Mutating a nanobody against a bacterial glycoside hydrolase family protein

The target is a bacterial glycoside hydrolase family protein: MGDSYTVAQCKDILGDSLKEFETGMRTCMKQPDQVPSGAYVAFLSFTYNVGTGALCKSTLTRKLNSGDVVGACNALPKWDKAAGIRLPDLTKRRTAERALCLNGIRT

The starting binder is a nanobody, numbered sequentially along its chain: EVQLVESGGGLVQPGGSLTLSCAASGFTVSSYIMAWYRQAPGKKRELVAFIFFDGSTSYMDSVKGRFTISRDNAKNSVYLQMNSLRAEDTAVYYCAAGSDITPVDSWGQGTLVTVSS

A model of the two together, with the target as the first chain:
Amino acid sequence: MGDSYTVAQCKDILGDSLKEFETGMRTCMKQPDQVPSGAYVAFLSFTYNVGTGALCKSTLTRKLNSGDVVGACNALPKWDKAAGIRLPDLTKRRTAERALCLNGIRT
Amino acid sequence: EVQLVESGGGLVQPGGSLTLSCAASGFTVSSYIMAWYRQAPGKKRELVAFIFFDGSTSYMDSVKGRFTISRDNAKNSVYLQMNSLRAEDTAVYYCAAGSDITPVDSWGQGTLVTVSS
Repeated sequence: MGDSYTVAQCKDILGDSLKEFETGMRTCMKQPDQVPSGAYVAFLSFTYNVGTGALCKSTLTRKLNSGDVVGACNALPKWDKAAGIRLPDLTKRRTAERALCLNGIRT
Repeated sequence: EVQLVESGGGLVQPGGSLTLSCAASGFTVSSYIMAWYRQAPGKKRELVAFIFFDGSTSYMDSVKGRFTISRDNAKNSVYLQMNSLRAEDTAVYYCAAGSDITPVDSWGQGTLVTVSS
């Protein structure tokens, strides 16, 4: 998944497996069609990386469902660890996802 | 029943290469975060590499650029290509599956890699 791709281009590249993660993500969002498009793509990128289960139980989802989209975006950087170990590649990815998320709200 | 079976371990000289395989049964590897861990004698088990749901990968610094984790969904298997092996890579290597980033839900029995001149 590349940072320079549009939502449509990302879906074309990733195909049917992305649709399953998108479906799962939407089940735990109260108003998925009201999420700003850039934030939506950032959340989908996150969900495809870590799975629907992690998304649905996350602070990100709780803040999103309470109407705090900025807070949801800012929850993304907390997900930079695997097996209790901070991974620079995850830090980089979460930083990019947060930026996409916040830019999507502003525009 | 969930099973992970590692294979491909053995004795190899420093600078050599080895491919480890992990065959999964009872679940689909693409539905889990798959990882390789290793445990050297007298040391704690440590993470080596992850492959996430979307196929993206992450590595510990000590192996980055030398090891490659990959996944073959058709064969329901995960691999670890180990190049430029060093004596400090000697360990029992374990395949692991997690339904979340942590904790690990399932472990294989391990395969021994010995790097010795």

Every structure and outcome here is a computed view of the interface, not a laboratory measurement.

Binder Asp54, in CDR2, contacts target Tyr48 and Asn49 and forms a salt bridge with target Arg93, while binder Ser58 rests on target Leu87. Is binding increased, decreased or unchanged by Asp54 to Thr with Ser58 to Arg?

Prediction: Decreased. The candidate has no reliable pose, and the starting design remains the incumbent. Removing an acid and adding a base near target Arg93 may both hurt.

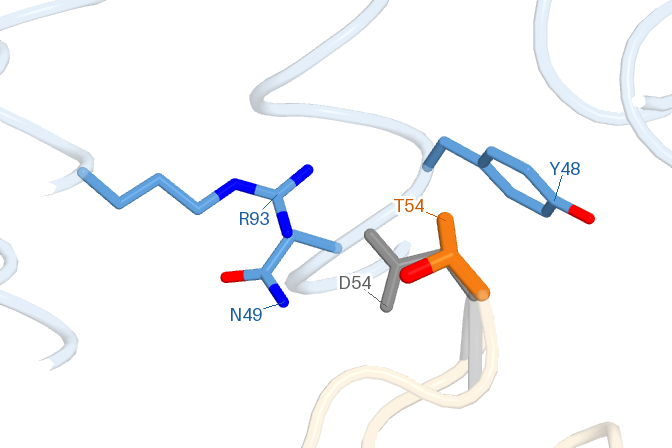
Asp54 to Thr, overlaid on the earlier pose, with the old side chain gray, the new one orange and target Tyr48, Asn49 and Arg93 blue. In every panel, a dashed line is a polar contact in that particular model; the text counts only contacts that most of the models share.

Binder Gly98 and Ser99, in CDR3, make no lasting target contact. Does Gly98 to Met with Ser99 to Pro give better affinity than the incumbent has?

Prediction: Yes, better affinity, and both mutations carry forward. Met98 only grazes target Ala83 and Pro99 stays clear, but hydrogen bonds appear from binder Ser58 to target Asp89 and between the backbones of binder Ile101 and target Ala83. Proline may stiffen the loop, though neither mutation is tested alone.

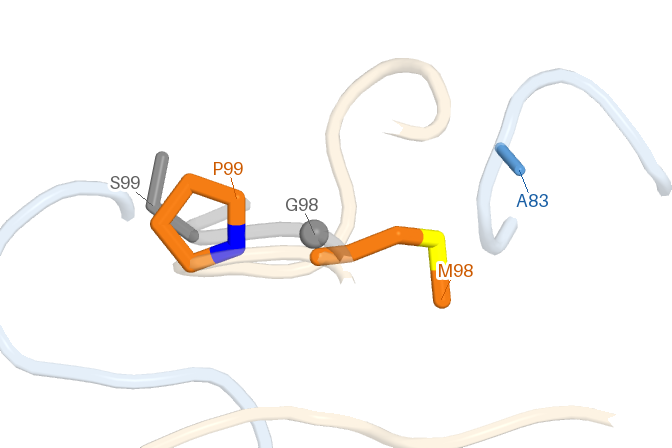
Gly98 to Met and Ser99 to Pro, with target Ala83.

In CDR2, binder Phe52 lies against target Asn49, Ala82 and Leu90, and binder Phe53 against target Phe21, Asn49, Val50 and Gly51. Is binding worse or better with Phe52 to Ser and Phe53 to Tyr?

Prediction: Much worse, with no dependable pose. Losing one ring and adding a hydroxyl to the other probably spoils a largely nonpolar fit.

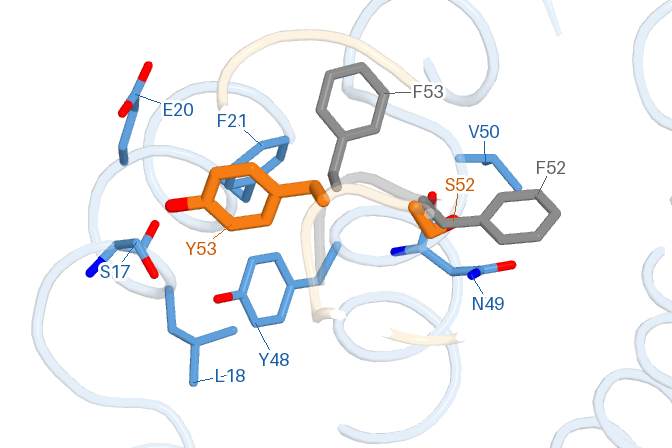
Phe52 to Ser and Phe53 to Tyr, overlaid on the earlier pose, near target Phe21, Tyr48, Asn49 and Val50.

Binder Met98 and Pro103, in CDR3, each brush target Ala83. Would Met98 to Gly with Pro103 to Thr make the binder better?

Prediction: Probably, yes, and both are kept. Neither new residue holds a contact, but binder Phe53 reaches target Tyr48, and binder Ile101 gains a backbone hydrogen bond with target Val50. The methionine appears dispensable, and the gain may come from loop shape.

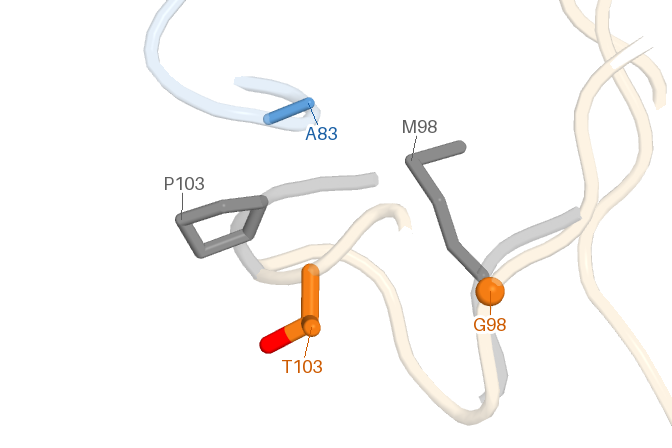
Met98 to Gly and Pro103 to Thr, with target Ala83.

Binder Asp100, in CDR3, sits against target Ala54 and pairs with the charge of target Lys57. Does Asp100 to Thr increase binding, decrease it or leave it unchanged?

Prediction: Greatly decreased. Thr100 finds no stable contact, and binder Ile101 loses its backbone bond to target Val50. The salt bridge probably helps anchor the loop.

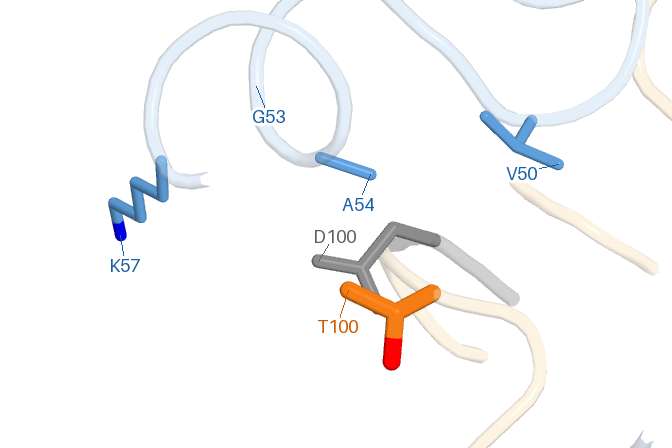
Asp100 to Thr, with target Ala54 and Lys57.

Binder Thr103, in CDR3, has no consistent partner on the target. Does Thr103 to Gly improve on the incumbent's affinity?

Prediction: Yes, better affinity, so Gly103 is kept. It skims target Ala83, while binder Asp100 gains a hydrogen bond to the backbone of target Ala54 and binder Ile101 meets target Lys81. Glycine's flexibility may let the loop settle, outweighing a lost salt bridge between binder Lys64 and target Asp89.

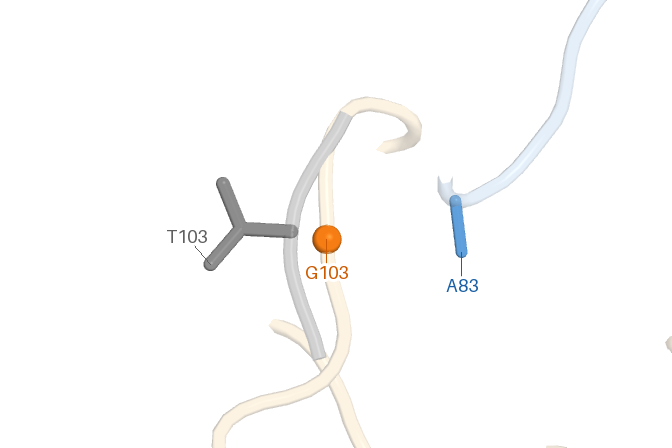
Thr103 to Gly, with target Ala83.

Binder Tyr59, in CDR2, grazes target Asp89, and binder Asp100 holds target Ala54 and Lys57. Is binding worse or better with Tyr59 to Thr and Asp100 to Phe?

Prediction: Much worse, and the binder cannot be placed with confidence. Phenylalanine cannot supply the salt bridge, a likely cause, although Thr59 may contribute.

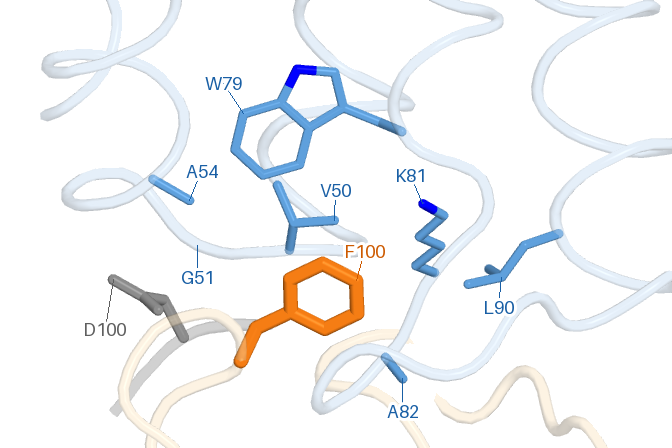
Asp100 to Phe, with target Val50, Ala54 and Trp79.

Binder Tyr59 lightly touches target Asp89, and binder Thr102, in CDR3, leans on target Trp79. Would Tyr59 to Arg with Thr102 to Trp make the binder better?

Prediction: Probably not; it looks far worse. Arg59 still only brushes target Asp89. Trp102 covers target Trp79 and Ala54, while binder Asp100 loses its hold on that alanine, suggesting that the large ring crowds it out.

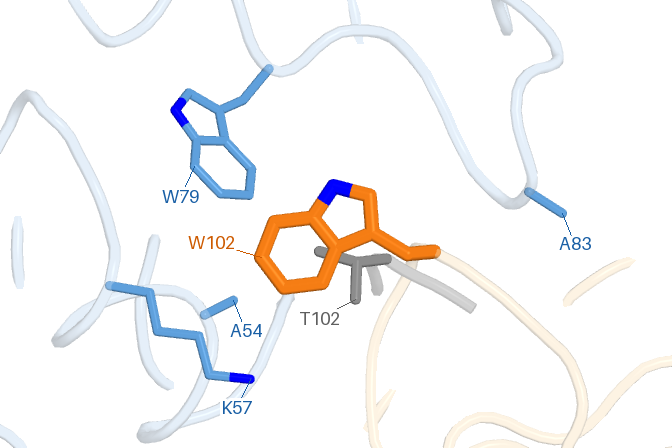
Thr102 to Trp, with target Ala54, Lys57 and Trp79.

Binder Thr102 rests on target Trp79, and binder Gly103 skims target Ala83. Is binding increased, decreased or unchanged by Thr102 to Asp with Gly103 to Thr?

Prediction: Sharply decreased. Asp102 hydrogen-bonds to the backbone of target Ala83 instead of meeting the tryptophan, Thr103 holds no contact, and binder Phe50, Phe52 and Phe53 each lose some packing. A charge may suit this spot poorly, and undoing the glycine probably adds to the cost.

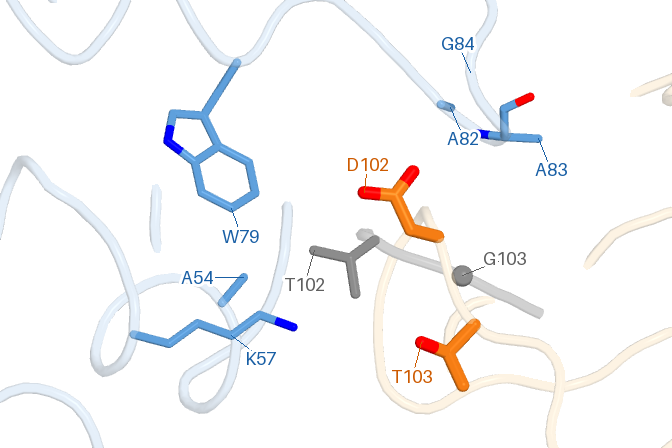
Thr102 to Asp and Gly103 to Thr, with target Lys57, Trp79 and Ala83.

Binder Ser56, in CDR2, hydrogen-bonds to target Asn49 and Arg93. Does Ser56 to Ile give better affinity than the incumbent has?

Prediction: No, much poorer affinity. Ile56 hardly reaches either residue, and these polar partners probably need the small hydroxyl side chain.

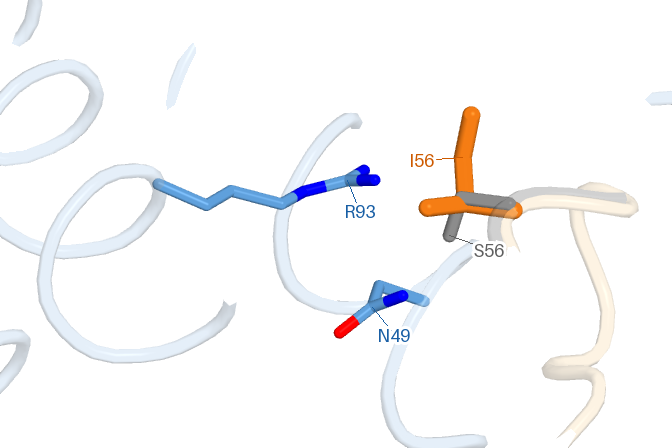
Ser56 to Ile, with target Asn49 and Arg93.

Binder Gly103 makes only glancing contact with target Ala83. Is binding worse or better with Gly103 to Arg?

Prediction: Neither; about unchanged, so glycine stays. Arg103 approaches the like charge of target Lys57, and binder Asp100 loses its hydrogen bond to target Ala54. The contacts do not explain why this is tolerated.

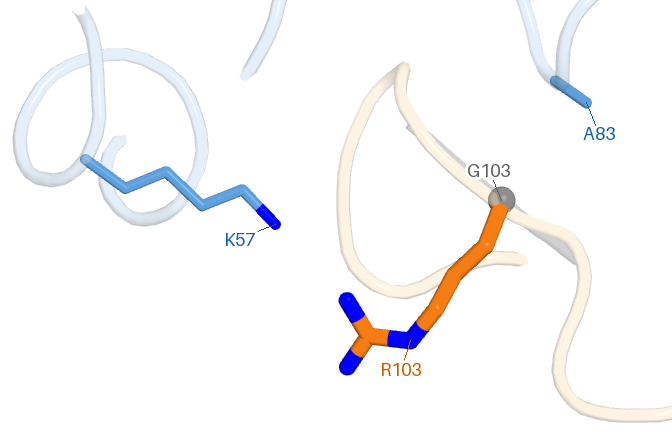
Gly103 to Arg, with target Lys57 and Ala83.

Binder Phe53 nestles among target Phe21, Tyr48, Val50 and Gly51, and binder Asp54 engages target Tyr48 and Arg93. Would Phe53 to Met with Asp54 to Gln make the binder better?

Prediction: Probably not; it looks far worse. No convincing pose emerges, plausibly because ring packing and a salt bridge disappear together.

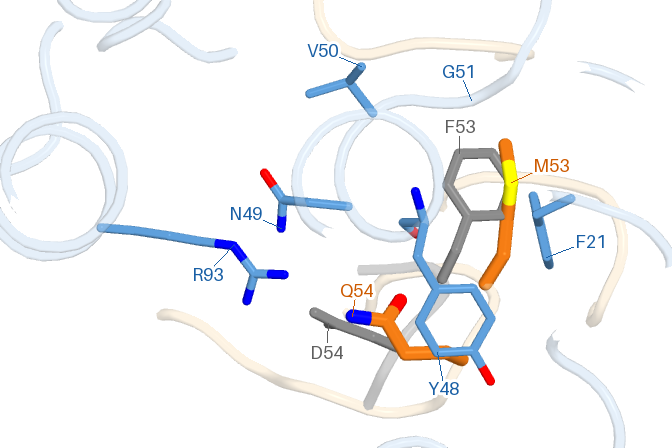
Phe53 to Met and Asp54 to Gln, with target Phe21, Tyr48 and Arg93.

Binder Ile33, in CDR1, brushes target Asn49 and Val50, as binder Gly103 does target Ala83. Does Ile33 to Tyr with Gly103 to Pro increase binding, decrease it or leave it unchanged?

Prediction: Greatly decreased. Neither new residue keeps a contact. Hydrogen bonds to target Asn49 appear elsewhere, but those from binder Ser58 to target Asp89 and binder Ile101 to target Val50 vanish. Added bulk or stiffness may shift the binder.

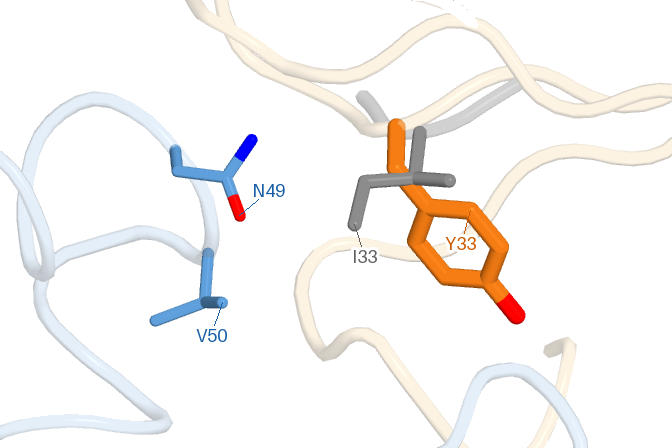
Ile33 to Tyr, with target Asn49 and Val50.

Binder Tyr59 only just reaches target Asp89. Does Tyr59 to His improve affinity?

Prediction: No, poorer affinity. His59 keeps the same faint contact, while CDR3 loses its hydrogen bond to target Ala54 and its packing against target Lys81. Nothing local explains the drop.

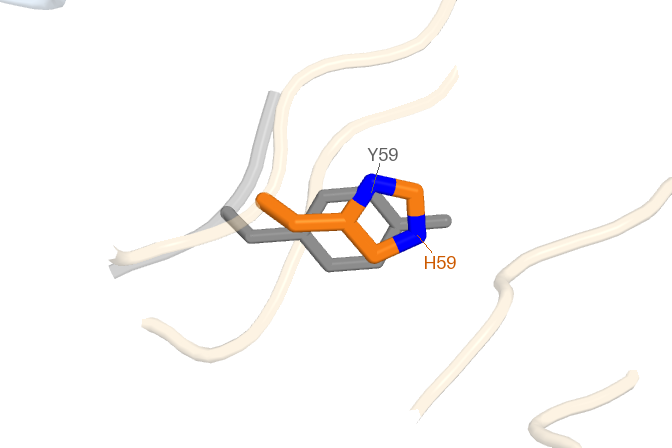
Tyr59 to His, with no target residue near enough to draw.

Binder Phe50, in CDR2, presses on target loop residues Ala82, Ala83 and Leu87. Is binding worse or better with Phe50 to Ile?

Prediction: Better, and this candidate becomes the incumbent. Ile50 only grazes target Ala82 and Leu87, and some contacts elsewhere go, but binder framework residues move in: Tyr37 onto target Ala83, and Leu47 from target Ile85 onto both alanines. The smaller side chain may let this loop sit closer to the framework.

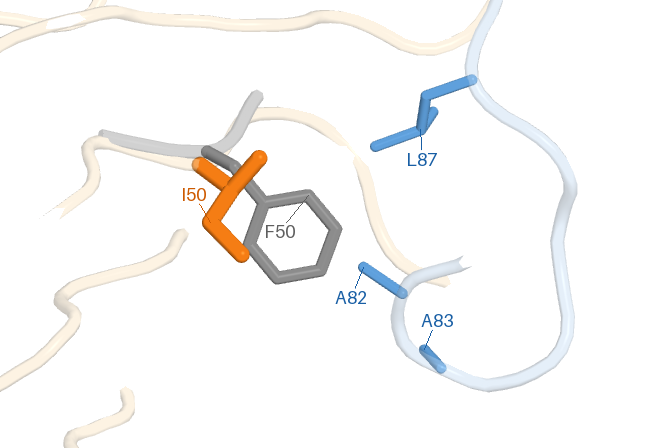
Phe50 to Ile, with target Ala82, Ala83 and Leu87.

Binder Phe53 fills the patch beside target Phe21 and Tyr48, and binder Ile101 fits against target Val50, Trp79 and Ala82. Would Phe53 to Tyr with Ile101 to Val make the binder better?

Prediction: Probably not; it looks far worse. Tyr53 trades target Tyr48 for Asn49, and Val101 leaves target Val50, its backbone bonding to target Ala83 instead. Either site may demand an exact fit, even against conservative mutations.

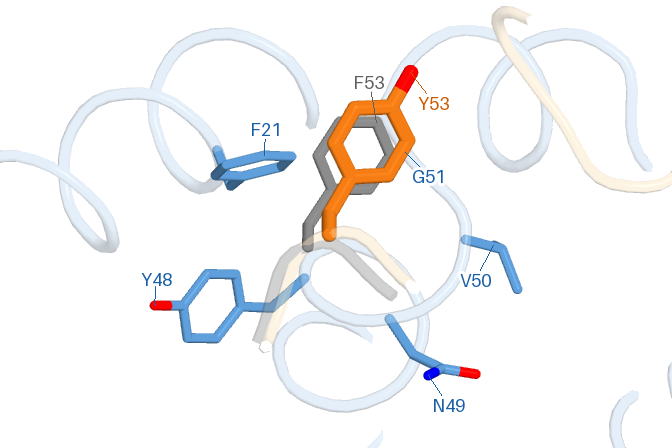
Phe53 to Tyr, with target Phe21, Tyr48 and Asn49.

Binder Thr102 now touches target Trp79 and Lys57, hydrogen-bonding to the lysine. Is binding increased, decreased or unchanged by Thr102 to Asn?

Prediction: Decreased. Asn102 keeps only target Trp79, and binder Asp100 loses its salt bridge. Threonine may hold target Lys57 in place for that pairing.

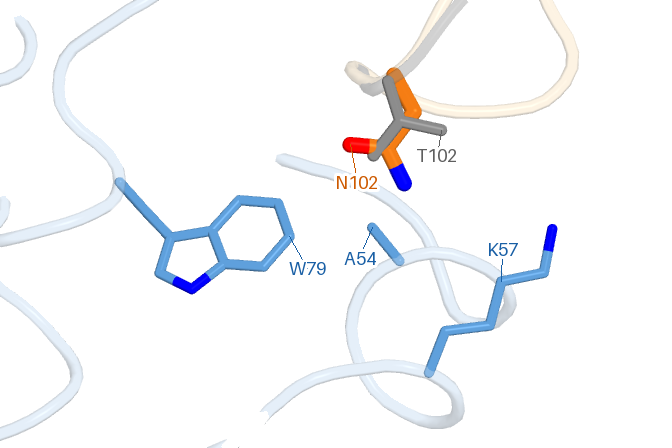
Thr102 to Asn, with target Ala54, Lys57 and Trp79.

Binder Ser58 lies on target Leu87 and hydrogen-bonds to target Asp89. Does Ser58 to Arg alone give better affinity than the incumbent has?

Prediction: No, much poorer affinity. Arg58 touches both residues but lacks the hydrogen bond and nears the positive target Arg93, while the framework loses target Ala82 and Ala83. Repulsion and bulk are the likely causes.

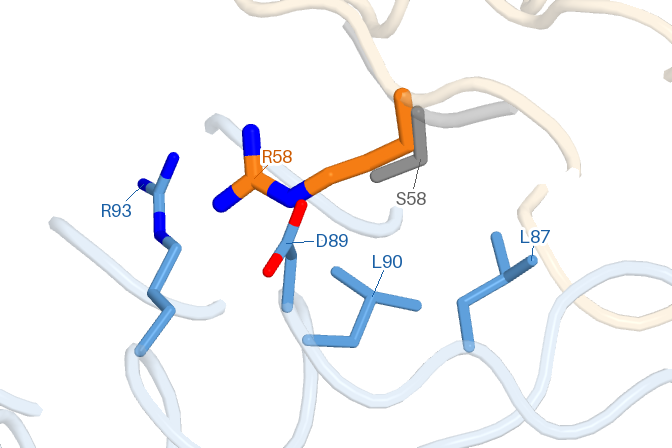
Ser58 to Arg, with target Leu87, Asp89 and Arg93.

Binder Asp100 contacts target Gly53, Ala54 and Lys57. Is binding worse or better with Asp100 to Tyr?

Prediction: Much worse. Tyr100 still covers target Gly53 and Ala54 but makes neither the hydrogen bond nor the salt bridge. As with threonine and phenylalanine here, the missing carboxylate probably matters most.

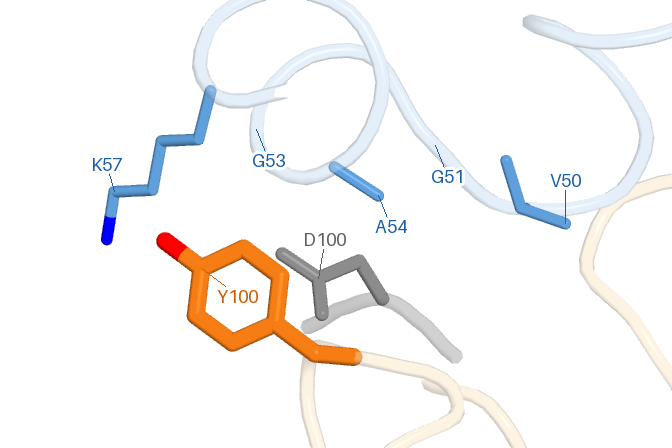
Asp100 to Tyr, with target Gly53, Ala54 and Lys57.

The best design, predicted to bind far better than the start, carries Phe50 to Ile, Ser99 to Pro and Pro103 to Gly: EVQLVESGGGLVQPGGSLTLSCAASGFTVSSYIMAWYRQAPGKKRELVAIIFFDGSTSYMDSVKGRFTISRDNAKNSVYLQMNSLRAEDTAVYYCAAGPDITGVDSWGQGTLVTVSS

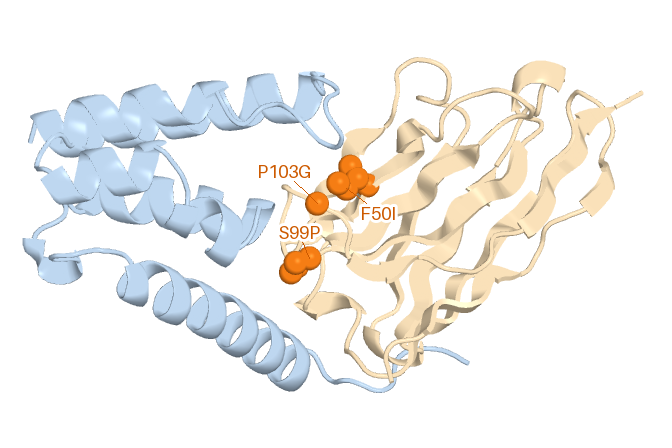
The final complex, with the target pale blue, the binder pale orange and side chains that differ from the start as orange spheres.

The predictions favor a nonpolar center, with binder Phe52 against target Leu90, binder Phe53 against target Phe21 and Val50, and binder Ile101 against target Val50 and Trp79. Acids flank it, binder Asp54 pairing with target Arg93 and binder Asp100 with target Lys57. Of these positions, only 100 is tested alone. Small hydroxyl side chains are preferred at binder positions 56, 58 and 102, where they hydrogen-bond to target Asn49, Asp89 and Lys57, respectively.

The predicted gains lie beside these anchors: a smaller hydrophobic residue at binder position 50 and glycine at 103, in a loop that also carries Pro99. The predictions argue against removing either acid, putting bulk at 56 or 102, placing arginine at 58, or assuming that a lightly contacting residue such as binder Tyr59 is free to change.